Designing an antibody Fv against a SUKH superfamily protein

An arginine sits on a loop among acidic neighbours at this site on the target, a SUKH superfamily protein from Streptomycetaceae. All structures and changes in binding described here are computed, not measured.

Target sequence: MSETIEQLSRVLPSSTPGGSKDWASAARKMGIELPRDYREFVDTLGGGYIDGYLYVMEPDCPFEASDLVGFAEERAEALEYLWSSSEDKPGELADAGDRLIAFAMSDNGETAYWLAKAGQAPDEWTIMVNEARGEWWEHYDLSFGQFLLSTLTGELRCEIFSDSFPASPHTFRSFADPSWDE

Starting Fv: VH: EVQLVESGGGVVQPGRSLRLSCAASGFAVEDYDMHWVRQAPGKGPEWVAVIQKDHGRKHSADSVKGRFTISRDNSFNTLYLQMNSLGPEDTAVYYCARALPYDGDGGSRHALDFWGQGTLVTVSS VL: QSVLTQPPSVSGAPGQRVTISCTGSSSRSSSYGSIHWYQQLPGRAPKLLIFDDKKRPSGVPDRFSGSKSGTSASLAITGLQTEDEAYYYCQSLLTFIMELVFGGGTKVTVL

Numbering runs sequentially along each chain. Binder residues are marked VH or VL, and unmarked residues are the target's. At the start, that arginine, R133, forms salt bridges with VH D62 and VL E99. CDR-H2 meets the acidic E110 and E131, while CDR-L1 and CDR-L3 lie against the helix bearing E74.

Mutant 1. Should we worry that VL R28->K + VL S29->V + VL S30->D might harm binding? Result: Yes, binding is predicted to worsen. In CDR-L1, lysine only grazes E77, where arginine makes a salt bridge, and the serines' hydrogen bonds to E64 and E74 disappear. Valine reaches Y81, apparently too little compensation. The starting design stays.

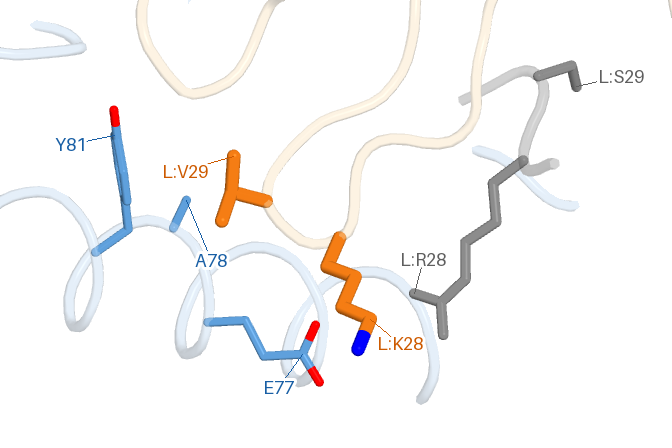
VL R28->K + VL S29->V near E77, A78 and Y81, with the old binder overlaid on the new pose, old side chains gray, new ones orange and target residues blue. The close-ups each come from a single predicted structure, whose polar contacts are dashed; the discussion ignores those that don't recur across predictions.

Mutant 2. Which way does VH H55->L + VL S29->K + VL F96->I shift affinity? Result: Sharply downward, by prediction. Leucine in CDR-H2 loses histidine's contact with W136 and cannot replace its hydrogen bond to the E159 backbone. In CDR-L3, phenylalanine covers E74, R75 and A78, but isoleucine holds only A78. Lysine drops the bond to E64, and none of these substitutions is kept.

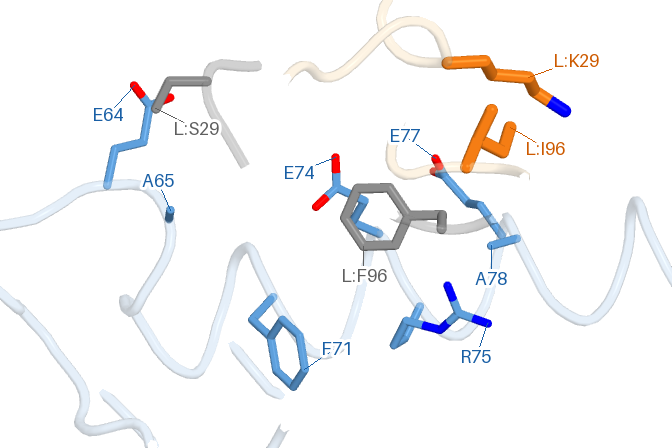
VL F96->I + VL S29->K with target E64, E74, R75 and A78.

Mutant 3. Would VH Y102->N + VL S29->Q + VL I97->D bind less well than the best design so far? Result: Yes, it is expected to bind less well. Asparagine in CDR-H3 gains hydrogen bonds to D107 and the G52 backbone, and aspartate pairs with R133. However, isoleucine's packing against L82 and R133 goes, as do serine's bond to E64 and the VL R28 salt bridge with E77. These losses seem to outweigh the gains.

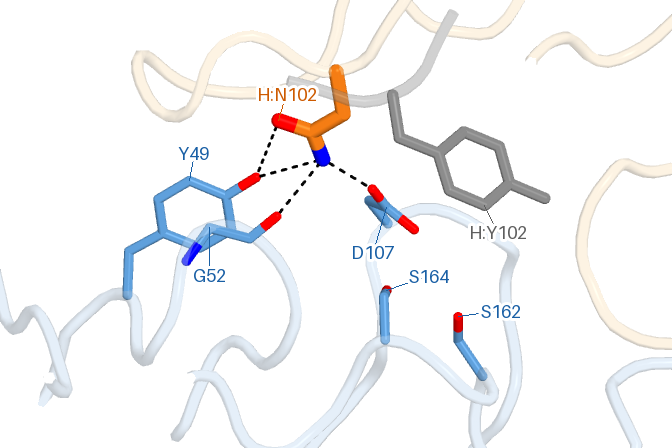
VH Y102->N with target G52, D107, S162 and S164.

Mutant 4. Is VH E30->S + VH D103->S + VL M98->E likely to make the binder stickier? Result: No, it is predicted to be far less sticky. The mutant cannot be placed reliably on the target, so no new contacts explain this. Of the replaced residues, only methionine makes steady contact, against N108 and A132. Glutamate there might be repelled by nearby E110 and E131.

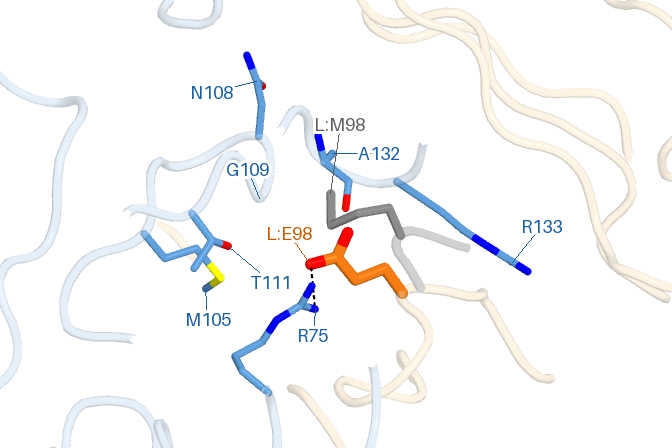
VL M98->E with target N108, A132 and R133.

Mutant 5. Does VH Q52->E + VH Y102->S damage binding? Result: It does not; modelled binding improves greatly. Tyrosine only brushes S162 and S164, whereas serine hydrogen-bonds to D107, and VH R109 gains a salt bridge there too. A small side chain may let CDR-H3 settle closer. Glutamate keeps glutamine's bond to N108 despite the like charge of E110. Either substitution could be responsible, and both carry forward.

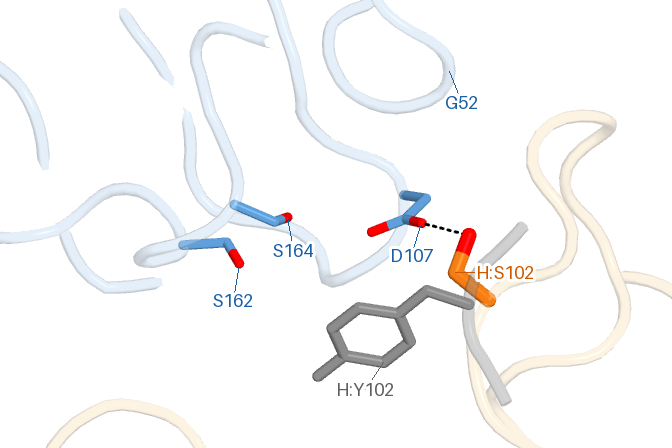
VH Y102->S with target D107, S162 and S164.

Mutant 6. What happens to affinity with VL F96->G + VL I97->M? Result: Predicted affinity falls. Glycine preserves the backbone hydrogen bond to R75 but gives up the ring lying across E77, A78 and Y81. Methionine extends isoleucine's Y81 contact to A78 and L82, yet a flexible chain may be a poor replacement for that ring. Mutant 5 remains the best design so far.

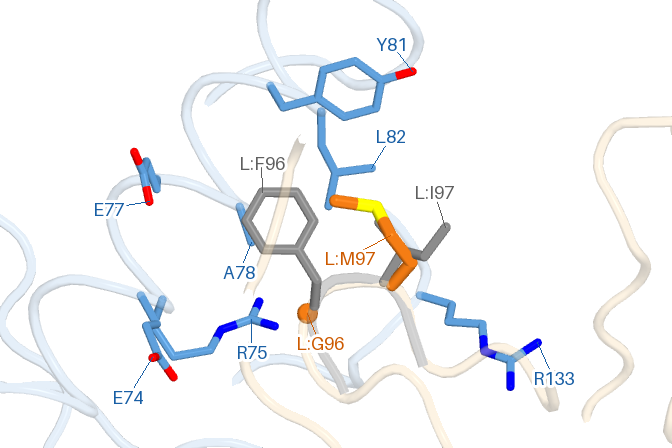
VL F96->G + VL I97->M with target R75, A78, Y81 and L82.

Mutant 7. Is there reason to fear that VH D103->T + VH D105->R + VL M98->R will spoil binding? Result: No, it is predicted to enhance it. VL R98 keeps methionine's packing against N108 and A132, adding a salt bridge with E131 and hydrogen bonds to the E131 and A132 backbones. These plausibly suit a long, positive side chain. VH R105 trades aspartate's salt bridge with R173 for packing and a backbone bond, despite their like charges, while VH T103 just skims G52. All three are kept.

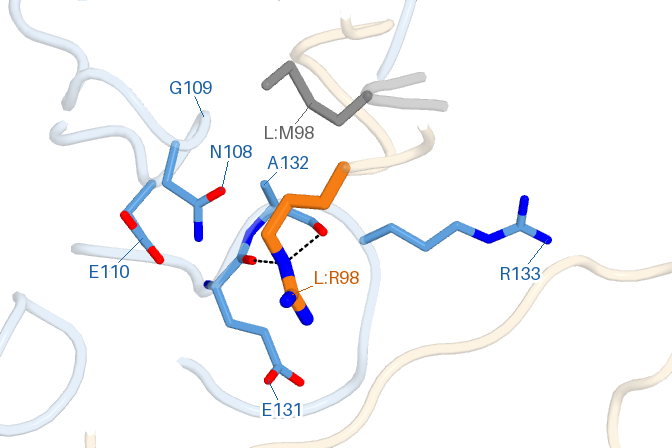
VL M98->R with target N108, E131 and A132.

Mutant 8. In which direction does VH G104->S + VL I97->V + VL R98->M move affinity? Result: Downward; computed affinity drops. Methionine rests against N108 and G109 but cannot supply arginine's salt bridge or side-chain hydrogen bonds, a likely cost. The shorter valine loosens contact with R133, and serine, like glycine, hardly meets the target. Mutant 7 stays in place.

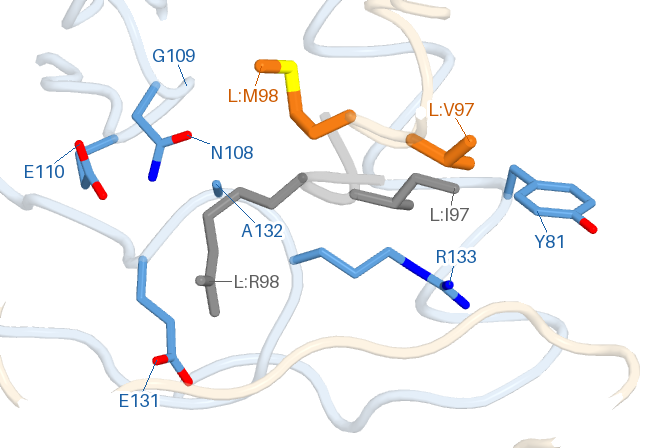
VL R98->M + VL I97->V with target Y81, N108, E131 and R133.

Mutant 9. Would VL R28->S + VL S30->R + VL L94->D bind less well than the best design so far? Result: No, it is predicted to bind better. Local contacts do not explain why: VL S28 gives up salt bridges with E73 and E77, VL R30 loses serine's packing against A65 and F71, and VL D94 has no lasting partner. The binder shifts, however, so that VH E52 pairs with R133 and VH R57 reaches W136 and the E159 backbone. The benefit may lie there, and all three substitutions carry forward.

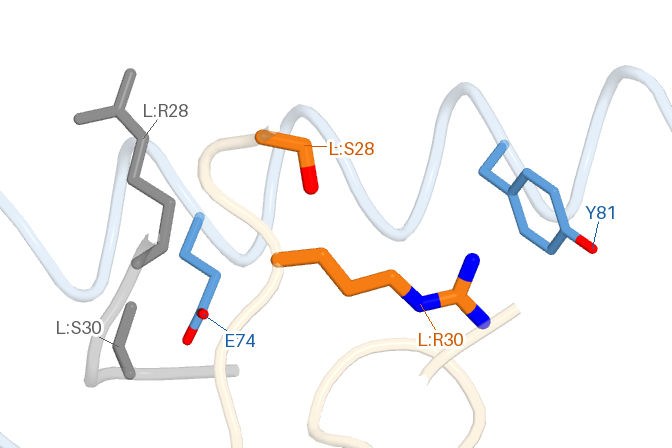
VL S30->R + VL R28->S near target E74 and Y81, with the old binder overlaid on the new pose.

Mutant 10. Is VH G104->Y + VH H110->Y + VL R30->V likely to tighten the binder's grip? Result: No, a much weaker grip is expected. VH Y104 exchanges glycine's backbone bond to Y55 for contacts around D51 and T171, VH Y110 leans on N108, and valine sits clear of the target. The binder moves and loses the VH E52 salt bridge with R133, plus CDR-H2 bonds to E159 and F161. Extra bulk in CDR-H3 may be displacing it.

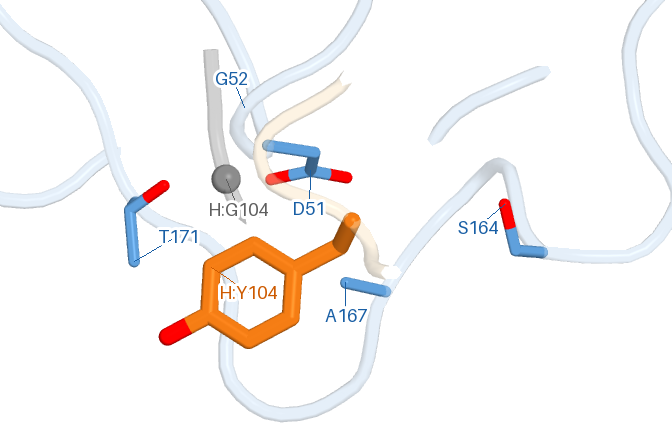
VH G104->Y near target D51, G52, A167 and T171, with the old binder overlaid on the new pose.

Mutant 11. Does VH H110->Y + VL R98->W impair binding? Result: It does; modelled binding suffers. In the best design so far, VL R98 hydrogen-bonds to T111 and the G109 and A132 backbones. Tryptophan packs nearby and bonds to the N108 backbone, but loses that network, and the VH E52 salt bridge also goes. Tyrosine's new bonds to D107 and N108 apparently cannot compensate.

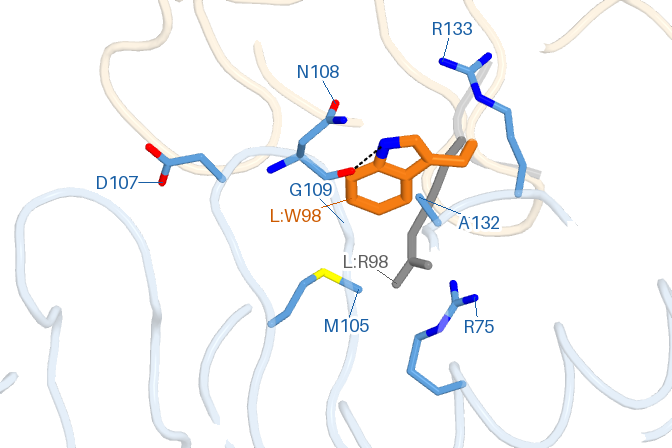
VL R98->W with target M105, N108, G109 and A132.

Mutant 12. How does affinity respond to VH R105->G + VL R30->K + VL F96->I? Result: It falls in the prediction. Glycine retains the backbone bond to Y55 but lacks arginine's reach to F63 and W180. Isoleucine keeps A78 and Y81 while losing phenylalanine's hold on E74, R75 and E77. Lysine gives up only faint contacts, so reduced packing at the other positions is the likelier cause.

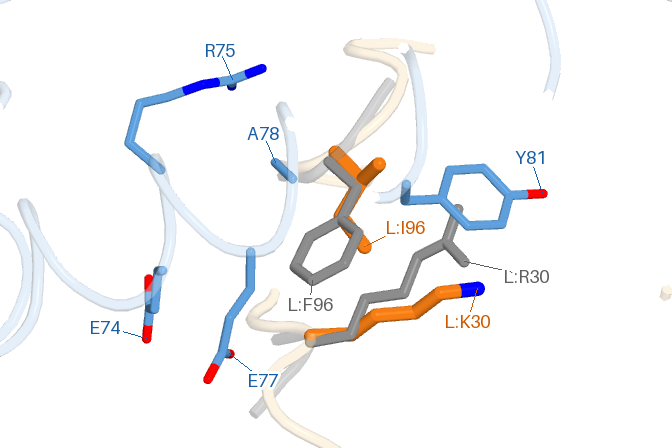
VL F96->I + VL R30->K with target E74, E77, A78 and Y81.

Mutant 13. Should we be concerned about VH R105->K + VH G106->P + VL S29->T? Result: Yes, binding is predicted to worsen greatly. Both VH positions lose their backbone hydrogen bonds to Y55, and lysine misses F63 and W180. Proline touches Y55, but it has no amide hydrogen and its rigid ring may distort the loop. Threonine also loses serine's bond to E77.

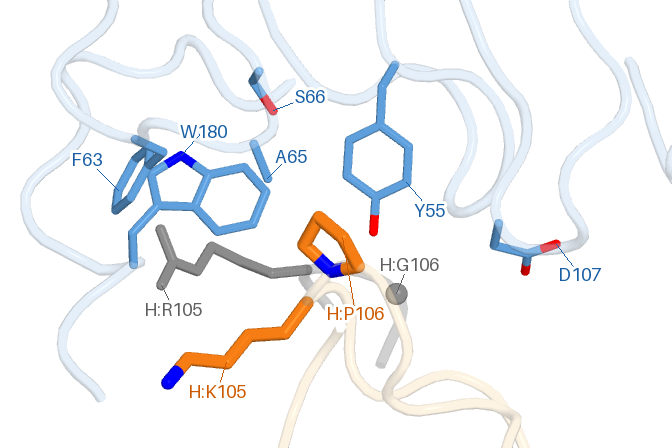
VH R105->K + VH G106->P with target Y55, F63 and W180.

Mutant 14. Will VH H59->F + VH R109->A + VL I97->V make the binder stickier? Result: No, it is computed to be less sticky. Alanine removes arginine's salt bridge with D107 and its packing against D107 and N108, a probable cost. Phenylalanine keeps histidine's contact with R133 and adds E131, while valine leaves Y81 and bonds to R133 through its backbone. The binder also repositions, parting VH E52 from N108 and R133.

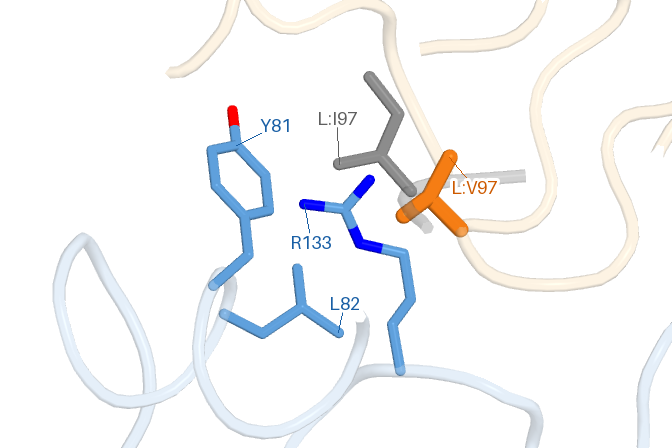
VL I97->V with target Y81, L82 and R133.

The best design overall is mutant 9, predicted to bind far better than the start, with a confidently modelled interface. It carries VH Q52->E + VH Y102->S + VH D103->T + VH D105->R + VL R28->S + VL S30->R + VL L94->D + VL M98->R.

Final Fv: VH: EVQLVESGGGVVQPGRSLRLSCAASGFAVEDYDMHWVRQAPGKGPEWVAVIEKDHGRKHSADSVKGRFTISRDNSFNTLYLQMNSLGPEDTAVYYCARALPSTGRGGSRHALDFWGQGTLVTVSS VL: QSVLTQPPSVSGAPGQRVTISCTGSSSSSRSYGSIHWYQQLPGRAPKLLIFDDKKRPSGVPDRFSGSKSGTSASLAITGLQTEDEAYYYCQSLDTFIRELVFGGGTKVTVL

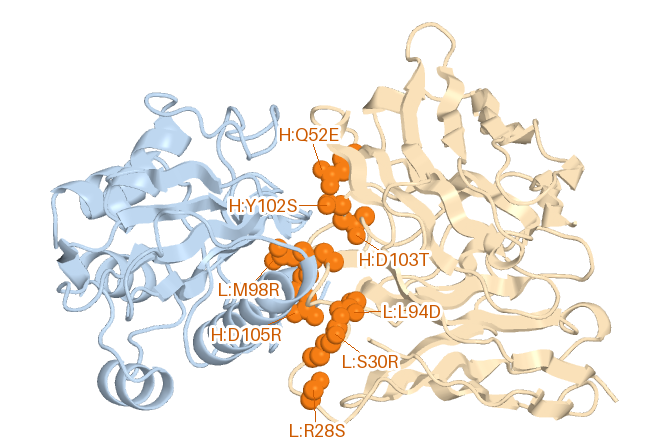
The whole final complex, with the target pale blue, the binder pale orange and side chains that differ from the start as orange spheres.

No substitution is tested alone, so preferences at single positions are inferences. In CDR-L3, the predictions favor an aromatic ring at VL 96 across the helix from E74 to Y81, isoleucine at VL 97 against Y81, and arginine at VL 98 to hydrogen-bond around G109, T111 and A132. In CDR-H2, they favor glutamate at VH 52 for N108 and R133, with VH H55 and VH R57 bonding to the backbone from E159 to F161. In CDR-H3, serine at VH 102 and arginine at VH 109 engage D107, while arginine at VH 105, flanked by glycines, covers F63 and W180 as the loop backbone meets Y55.

The predictions disfavor bulk or proline at those glycines, smaller side chains at VL 96, VH 105 or VH 109, and acidic or hydrophobic replacements for VL R98. New local contacts seem to be worth little when they come at the expense of CDR-H2's hold on the target.